Scientist: The target is an antibiotic biosynthesis monooxygenase from Alphaproteobacteria, possibly just one domain of it. The site is a helical stretch and the strands beside it, and the binder is a nanobody.

The target sequence is: MTVTPVNGACAYVWTYKVKPEQRAAFAEAYGPNGVWPEFFSQSPGYIRTDILADRDDPNRFSTIDYFANADARPALVAEQAEAFAAIDKRWEEATVEETFIGVFTVDSNA

The starting nanobody is: EVQLVESGGGVVQPGGSLRLSCVASRIISKPEVVAWYRQTPGNQRDWLATINTNGSANYADSVKGRFTVSRDNAKNTVYLQMNSLRPEDTALYYCRDFLSPYWGQGTLVTVSS

Colleague: Numbering runs sequentially along each chain, not by an antibody scheme. All structures and binding effects here come from computation, not measurement.

Scientist: The first trial is R96Y. The binder's Arg96, in CDR3, forms a salt bridge with target Asp88. What happens?

Colleague: The replacement is predicted to be damaging. Tyr96 hydrogen-bonds to Asp88 and lies against target Phe84, and binder Phe98 gains a backbone hydrogen bond to target Arg73. These apparently don't make up for the lost charge pair.

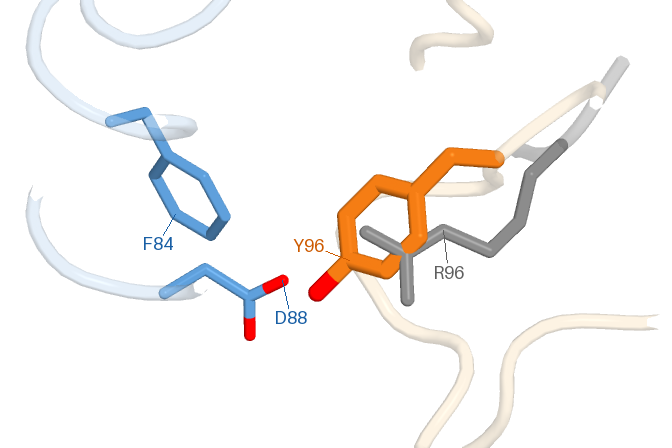
R96Y near target Phe84 and Asp88, with the old side chain gray, the new one orange and target residues blue. These views use one predicted model apiece and draw its polar contacts as dashes; the description keeps to bonds found in a majority of the models.

Scientist: What about F98Y with Y102F, both in CDR3? Phe98 rests on target Val77, Ala81 and Phe84, while Tyr102 only grazes target Glu98 and Thr99.

Colleague: That scores far below the starting design. Tyr98 loses Ala81, and Phe102 just brushes Glu98. A hydroxyl may sit poorly on that nonpolar patch, but either replacement could be responsible.

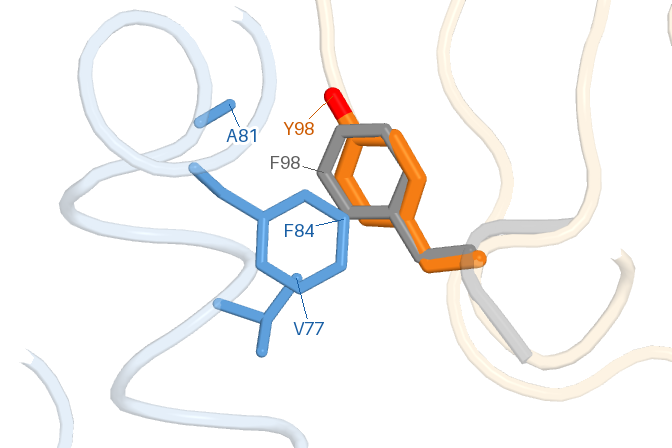
F98Y with target Val77, Ala81 and Phe84.

Scientist: Take K30R with N58K. Lys30 in CDR1 has no stable target contact, and Asn58 in CDR2 hydrogen-bonds to the backbone of target Ala78.

Colleague: This variant is predicted to bind more tightly and becomes the running best. Lys58 lies against target Glu79 and forms a salt bridge with it, while Arg30 makes no lasting contact. The new charge pair is the likelier cause, though it isn't tested alone.

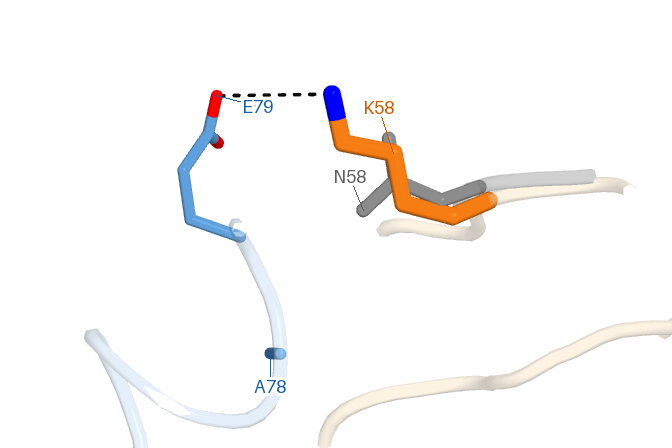
N58K with target Ala78 and Glu79.

Scientist: And T50M with Y102H? Thr50 in CDR2 sits against target Ala81, and Tyr102 skims target Glu98 and Thr99.

Colleague: The pair is predicted to be strongly deleterious. No reliable binding arrangement emerges, so there are no contacts to read. Methionine may be too long for the space by Ala81, but the histidine could also matter.

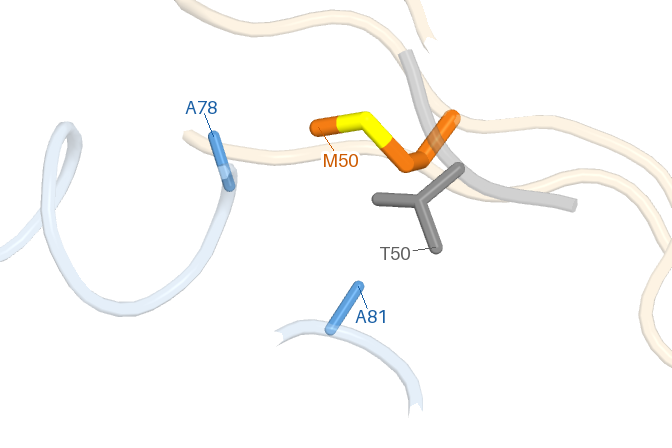
T50M with target Ala78 and Ala81.

Scientist: Suppose that same threonine, against target Ala81, changes alone, as T50P.

Colleague: Binding is predicted to be much weaker. Pro50 still touches Ala81, and binder Glu32 picks up target Tyr12 and Pro74. However, binder framework residues Gln44 and Asp46 lose their polar bonds to target Lys89, and binder Arg45 loses its salt bridge with target Glu92. Proline lacks a backbone NH and may distort the strand leading from those residues.

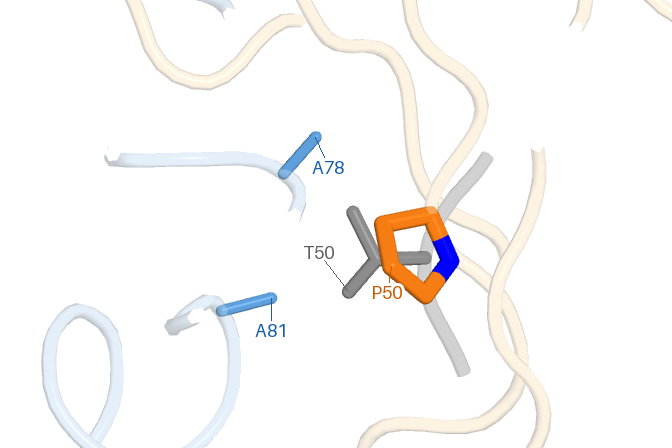
T50P with target Ala78 and Ala81.

Scientist: How does P101R fare? Pro101 in CDR3 lies against target Glu98 and Thr99.

Colleague: It scores below the running best. Arg101 forms salt bridges with target Asp88 and Glu98, so added charge pairs don't guarantee a gain. Proline's rigid ring may help shape the loop in a way arginine can't.

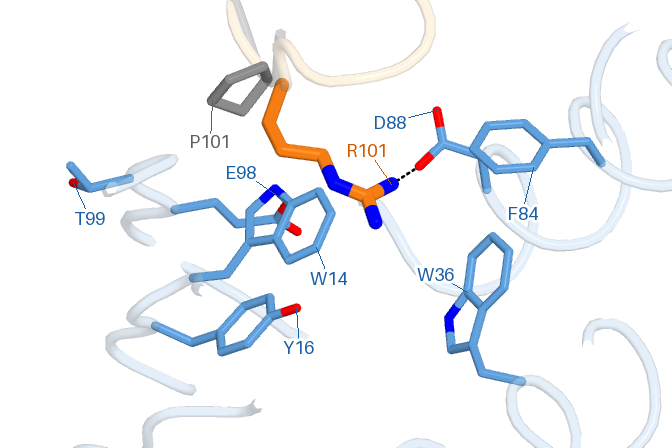
P101R among target residues including Trp14, Asp88, Glu98 and Thr99.

Scientist: Consider V33M. Val33 in CDR1 nestles against target Pro74, Val77 and Ala78.

Colleague: That is predicted to be very damaging, and the complex can't be modelled with confidence. Valine is short and branched, and a longer chain probably doesn't fit so close to the helix.

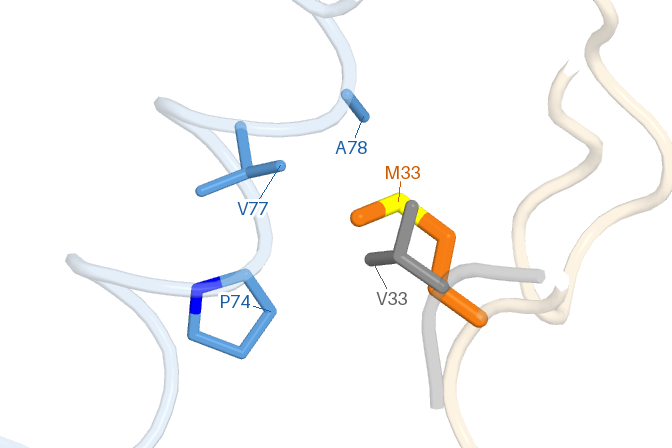
V33M with target Pro74, Val77 and Ala78.

Scientist: What does P101K do to the proline that touches target Glu98 and Thr99?

Colleague: The variant scores far below the running best. Like arginine, lysine pairs with target Asp88 and Glu98, but binder Trp103 loses a hydrogen bond to target Glu92. Again, charge seems a poor substitute for proline's shape.

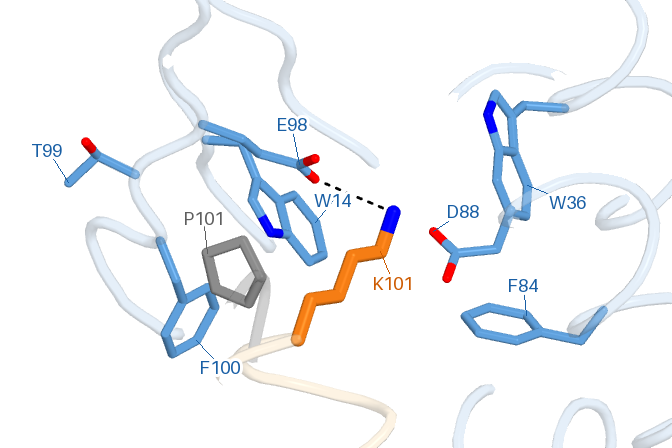
P101K among target residues including Trp14, Asp88, Glu98 and Phe100.

Scientist: Next is K58R with R96A. Lys58 forms a salt bridge with target Glu79, and Arg96 with target Asp88.

Colleague: Together they are predicted to be highly deleterious, leaving no trustworthy model of the complex. Alanine can't pair with Asp88, a plausible cause given R96Y. Arg58 keeps the positive charge, but its own effect is unknown.

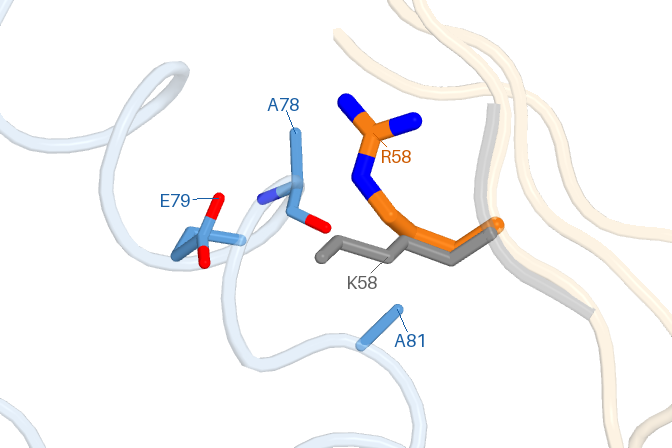
K58R, laid onto the earlier design's pose, with target Ala78, Glu79 and Ala81.

Scientist: And V33A with N52I? Val33 meets target Pro74, Val77 and Ala78, and Asn52 in CDR2 also touches Ala78.

Colleague: This design is predicted to bind far more weakly, and its placement on the target is uncertain. Alanine may leave a gap, or isoleucine may crowd the helix; the trial can't separate those ideas.

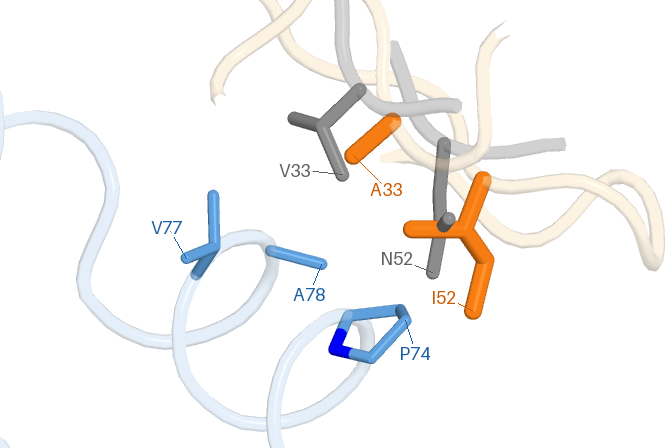
V33A and N52I with target Pro74, Val77 and Ala78.

Scientist: What of N52F with L99F? Asn52 touches target Ala78, and Leu99 in CDR3 lies against target Tyr12, Trp14 and Phe100.

Colleague: They score far below the running best, with no dependable bound structure. Each brings in a bulky, rigid ring, and either site might lack room for one.

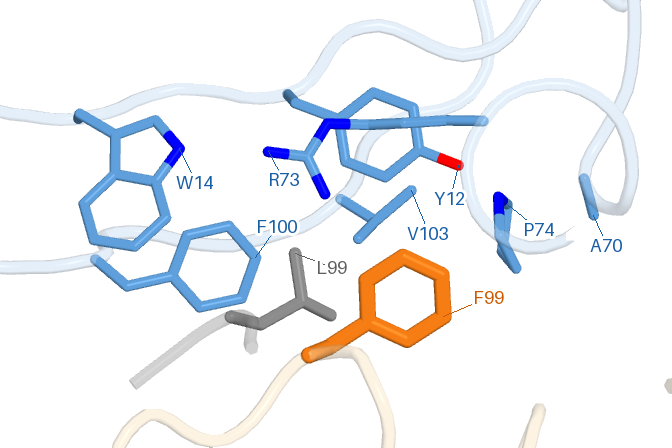
L99F among target residues including Tyr12, Trp14 and Phe100.

Scientist: Take V33F with F98S. Val33 contacts target Pro74, Val77 and Ala78, while Phe98 covers target Val77, Ala81 and Phe84.

Colleague: The combination is predicted to be severely damaging. Phe33 reaches Val77 and Phe84, Ser98 keeps only Phe84, and binder Glu32 gains a salt bridge with target Arg73 and contact with Pro74. A ring supplied from CDR1 apparently doesn't reproduce the original fit.

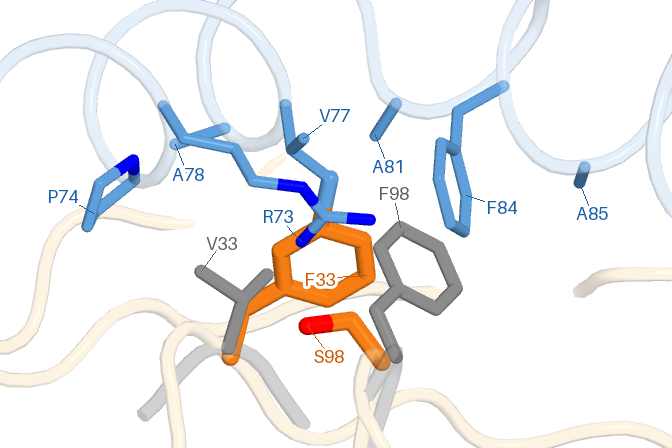
V33F and F98S with target residues including Pro74, Val77, Ala81 and Phe84.

Scientist: How about N54S? Asn54 in CDR2 has no persistent contact with the target.

Colleague: It is predicted to be beneficial and joins the running best. Ser54 makes no lasting contact either, and binder Asn52 loosens against target Ala78. The contacts don't explain the gain.

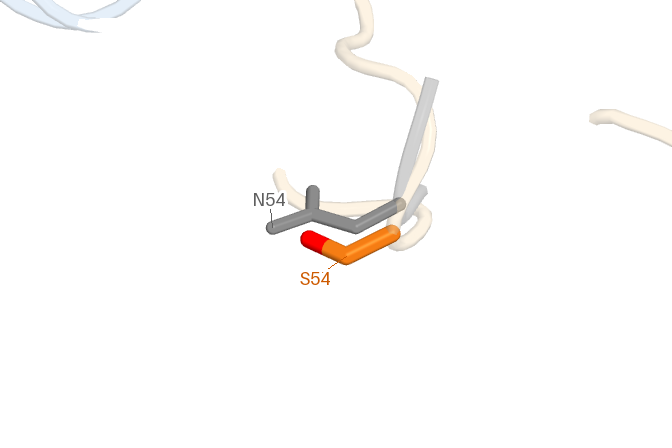
N54S, with no target residue close enough to be drawn.

Scientist: Now P101K with Y102S. Pro101 rests on target Glu98, Thr99 and Phe100, which Tyr102 only brushes.

Colleague: Predicted binding is much weaker, and the nanobody shifts. Lys101 touches target Trp14 and pairs with Asp88 and Glu98, while Ser102 has no stable contact. Binder Ser29, Glu32 and Leu99 find new partners, but the framework's polar bonds to target Lys89 and Glu92 break. P101K alone scores poorly too, so serine needn't be the cause.

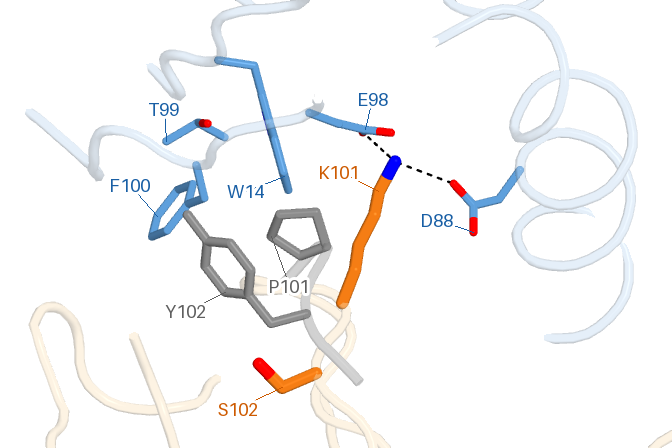
P101K and Y102S with target Trp14, Asp88, Glu98, Thr99 and Phe100.

Scientist: At those same positions, facing target Glu98, Thr99 and Phe100, what about P101I with Y102H?

Colleague: That scores far below the running best and yields no convincing complex. Being nonpolar may not be enough to stand in for proline, though the histidine clouds that inference.

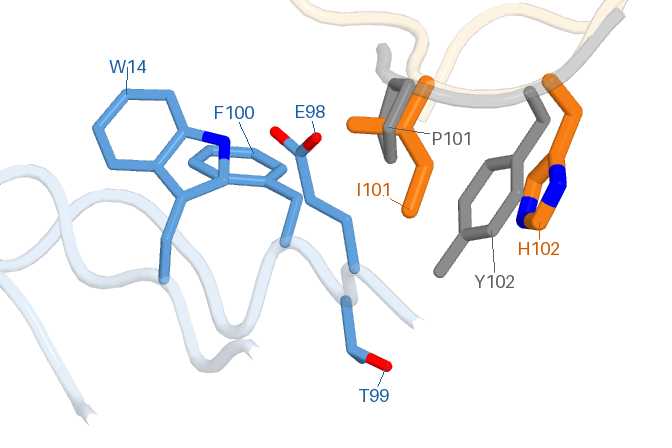
P101I and Y102H with target Trp14, Glu98, Thr99 and Phe100.

Scientist: What happens with T50I, at the threonine against target Ala81?

Colleague: It is predicted to be strongly deleterious. The nanobody moves, and Ile50 meets target Ala78 instead. Binder Glu32 and Tyr102 gain hydrogen bonds to target Tyr12 and the Glu98 backbone, but binder Gln44 and Arg45 let go of target Lys89 and Glu92. Alongside methionine and proline, this suggests the position needs threonine's small size, its hydroxyl, or both.

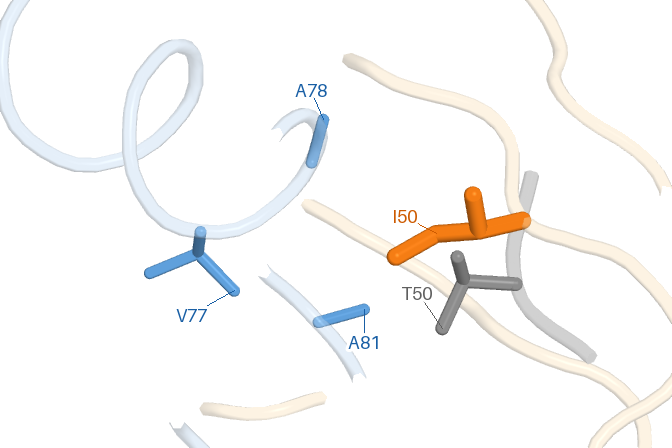
T50I with target Val77, Ala78 and Ala81.

Scientist: And R96S with L99F? Arg96 pairs with target Asp88, and Leu99 contacts target Tyr12, Trp14 and Phe100.

Colleague: The variant is predicted to bind much more weakly, with no credible placement on the target. Serine removes the positive charge, as the other replacements of Arg96 do, but the ring at position 99 may contribute.

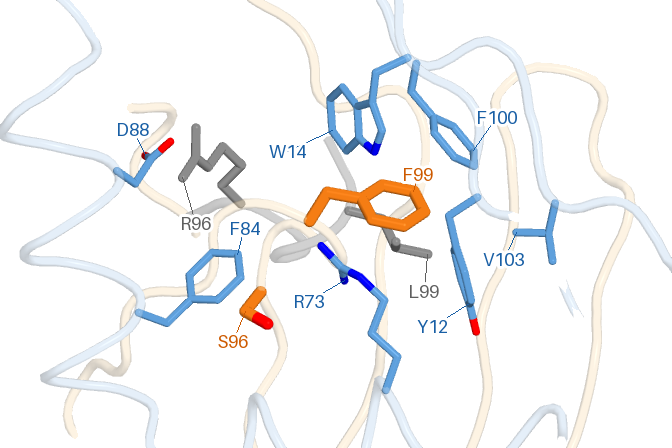
L99F and R96S with target residues including Tyr12, Trp14, Asp88 and Phe100.

Scientist: Consider N52D with L99M. Asn52 now just grazes target Ala78, and Leu99 sits against target Tyr12, Trp14 and Phe100.

Colleague: The pair is predicted to be advantageous, and both enter the running best. Asp52 still only grazes Ala78, while Met99 switches to target Arg73, Pro74 and Val77. Binder Lys58, Phe98 and Pro101 gain target Ala81, Ala85 and Trp14, respectively. Binder Val33 gives up Pro74 and Val77, and Pro101 leaves target Thr99. Flexible methionine may let the interface resettle, though neither replacement is isolated.

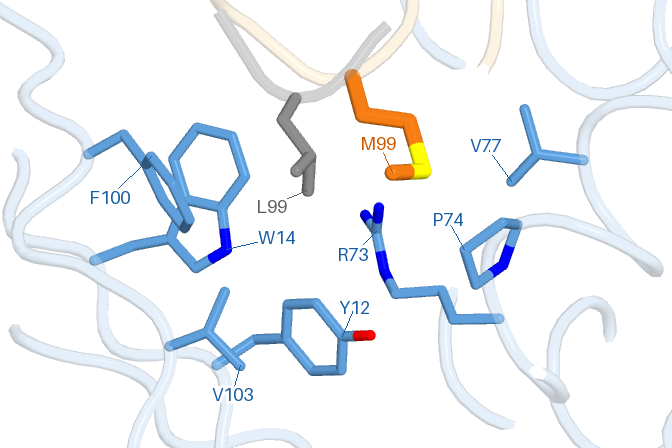
L99M with target residues including Tyr12, Trp14, Arg73, Pro74 and Val77.

Scientist: What about P101W with Y102Q? Pro101 touches target Trp14, Glu98 and Phe100, and Tyr102 now hydrogen-bonds to the Phe100 backbone.

Colleague: That scores far below the running best. Trp101 keeps proline's partners and adds target Thr99, but Gln102 has no stable contact. Binder Val33 and Met99 gain contacts, while binder Glu32, Gln44 and Lys58 lose some. Losing proline's rigidity or tyrosine's hydrogen bond could outweigh the larger ring's reach.

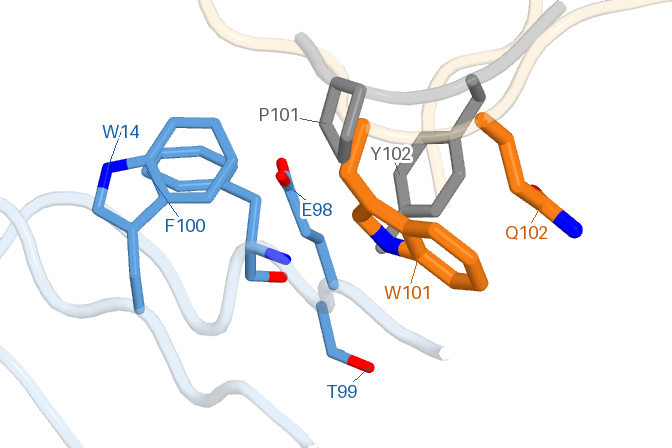
P101W and Y102Q with target Trp14, Glu98, Thr99 and Phe100.

Scientist: Which design is best overall?

Colleague: The one carrying K30R, N52D, N54S, N58K and L99M. It scores far above the start, and its interface is modelled with confidence.

Its sequence is: EVQLVESGGGVVQPGGSLRLSCVASRIISRPEVVAWYRQTPGNQRDWLATIDTSGSAKYADSVKGRFTVSRDNAKNTVYLQMNSLRPEDTALYYCRDFMSPYWGQGTLVTVSS

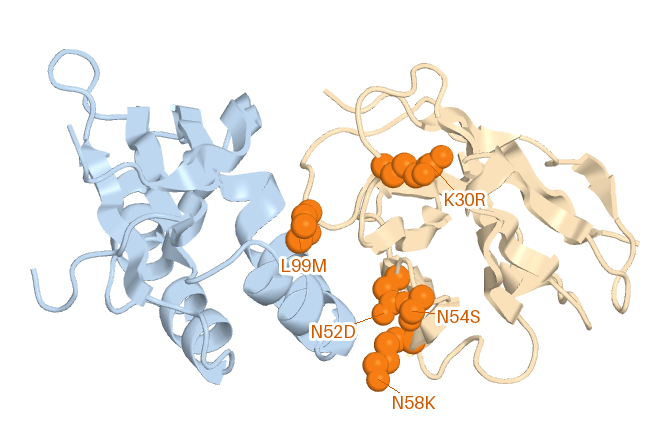
The final complex, with the target pale blue, the binder pale orange and side chains that differ from the start as orange spheres.

Scientist: So what does this target want from a binder?

Colleague: The predictions favor a close, largely nonpolar fit along the helical face. Binder Phe98 covers target Val77, Ala81, Phe84 and Ala85, and binder Trp47 lies on Ala81, Glu82 and Ala85. Compact side chains suit binder positions 33 and 50, with valine at target Ala78 and threonine at Ala81. Flexible Met99 fits by target Arg73, Pro74 and Val77.

Around that patch they favor matched charges: binder Arg96 with target Asp88, binder Lys58 with target Glu79, binder Arg45 with target Glu92, and binder Asp46 with target Lys89, which binder Gln44 also holds. Those framework residues aren't varied, but their bonds break in several low-scoring designs. At the target's strands, the preference is for binder Pro101 with Tyr102 beside it.

The predictions argue against removing the charge at binder position 96, enlarging Val33 or Thr50, putting proline at 50, or trading Pro101 for a positive side chain, even one that adds salt bridges. Replacing Phe98 or Tyr102, or putting bulky hydrophobic residues at 52 or a ring at 99, also looks unfavorable, though that evidence comes only from paired replacements.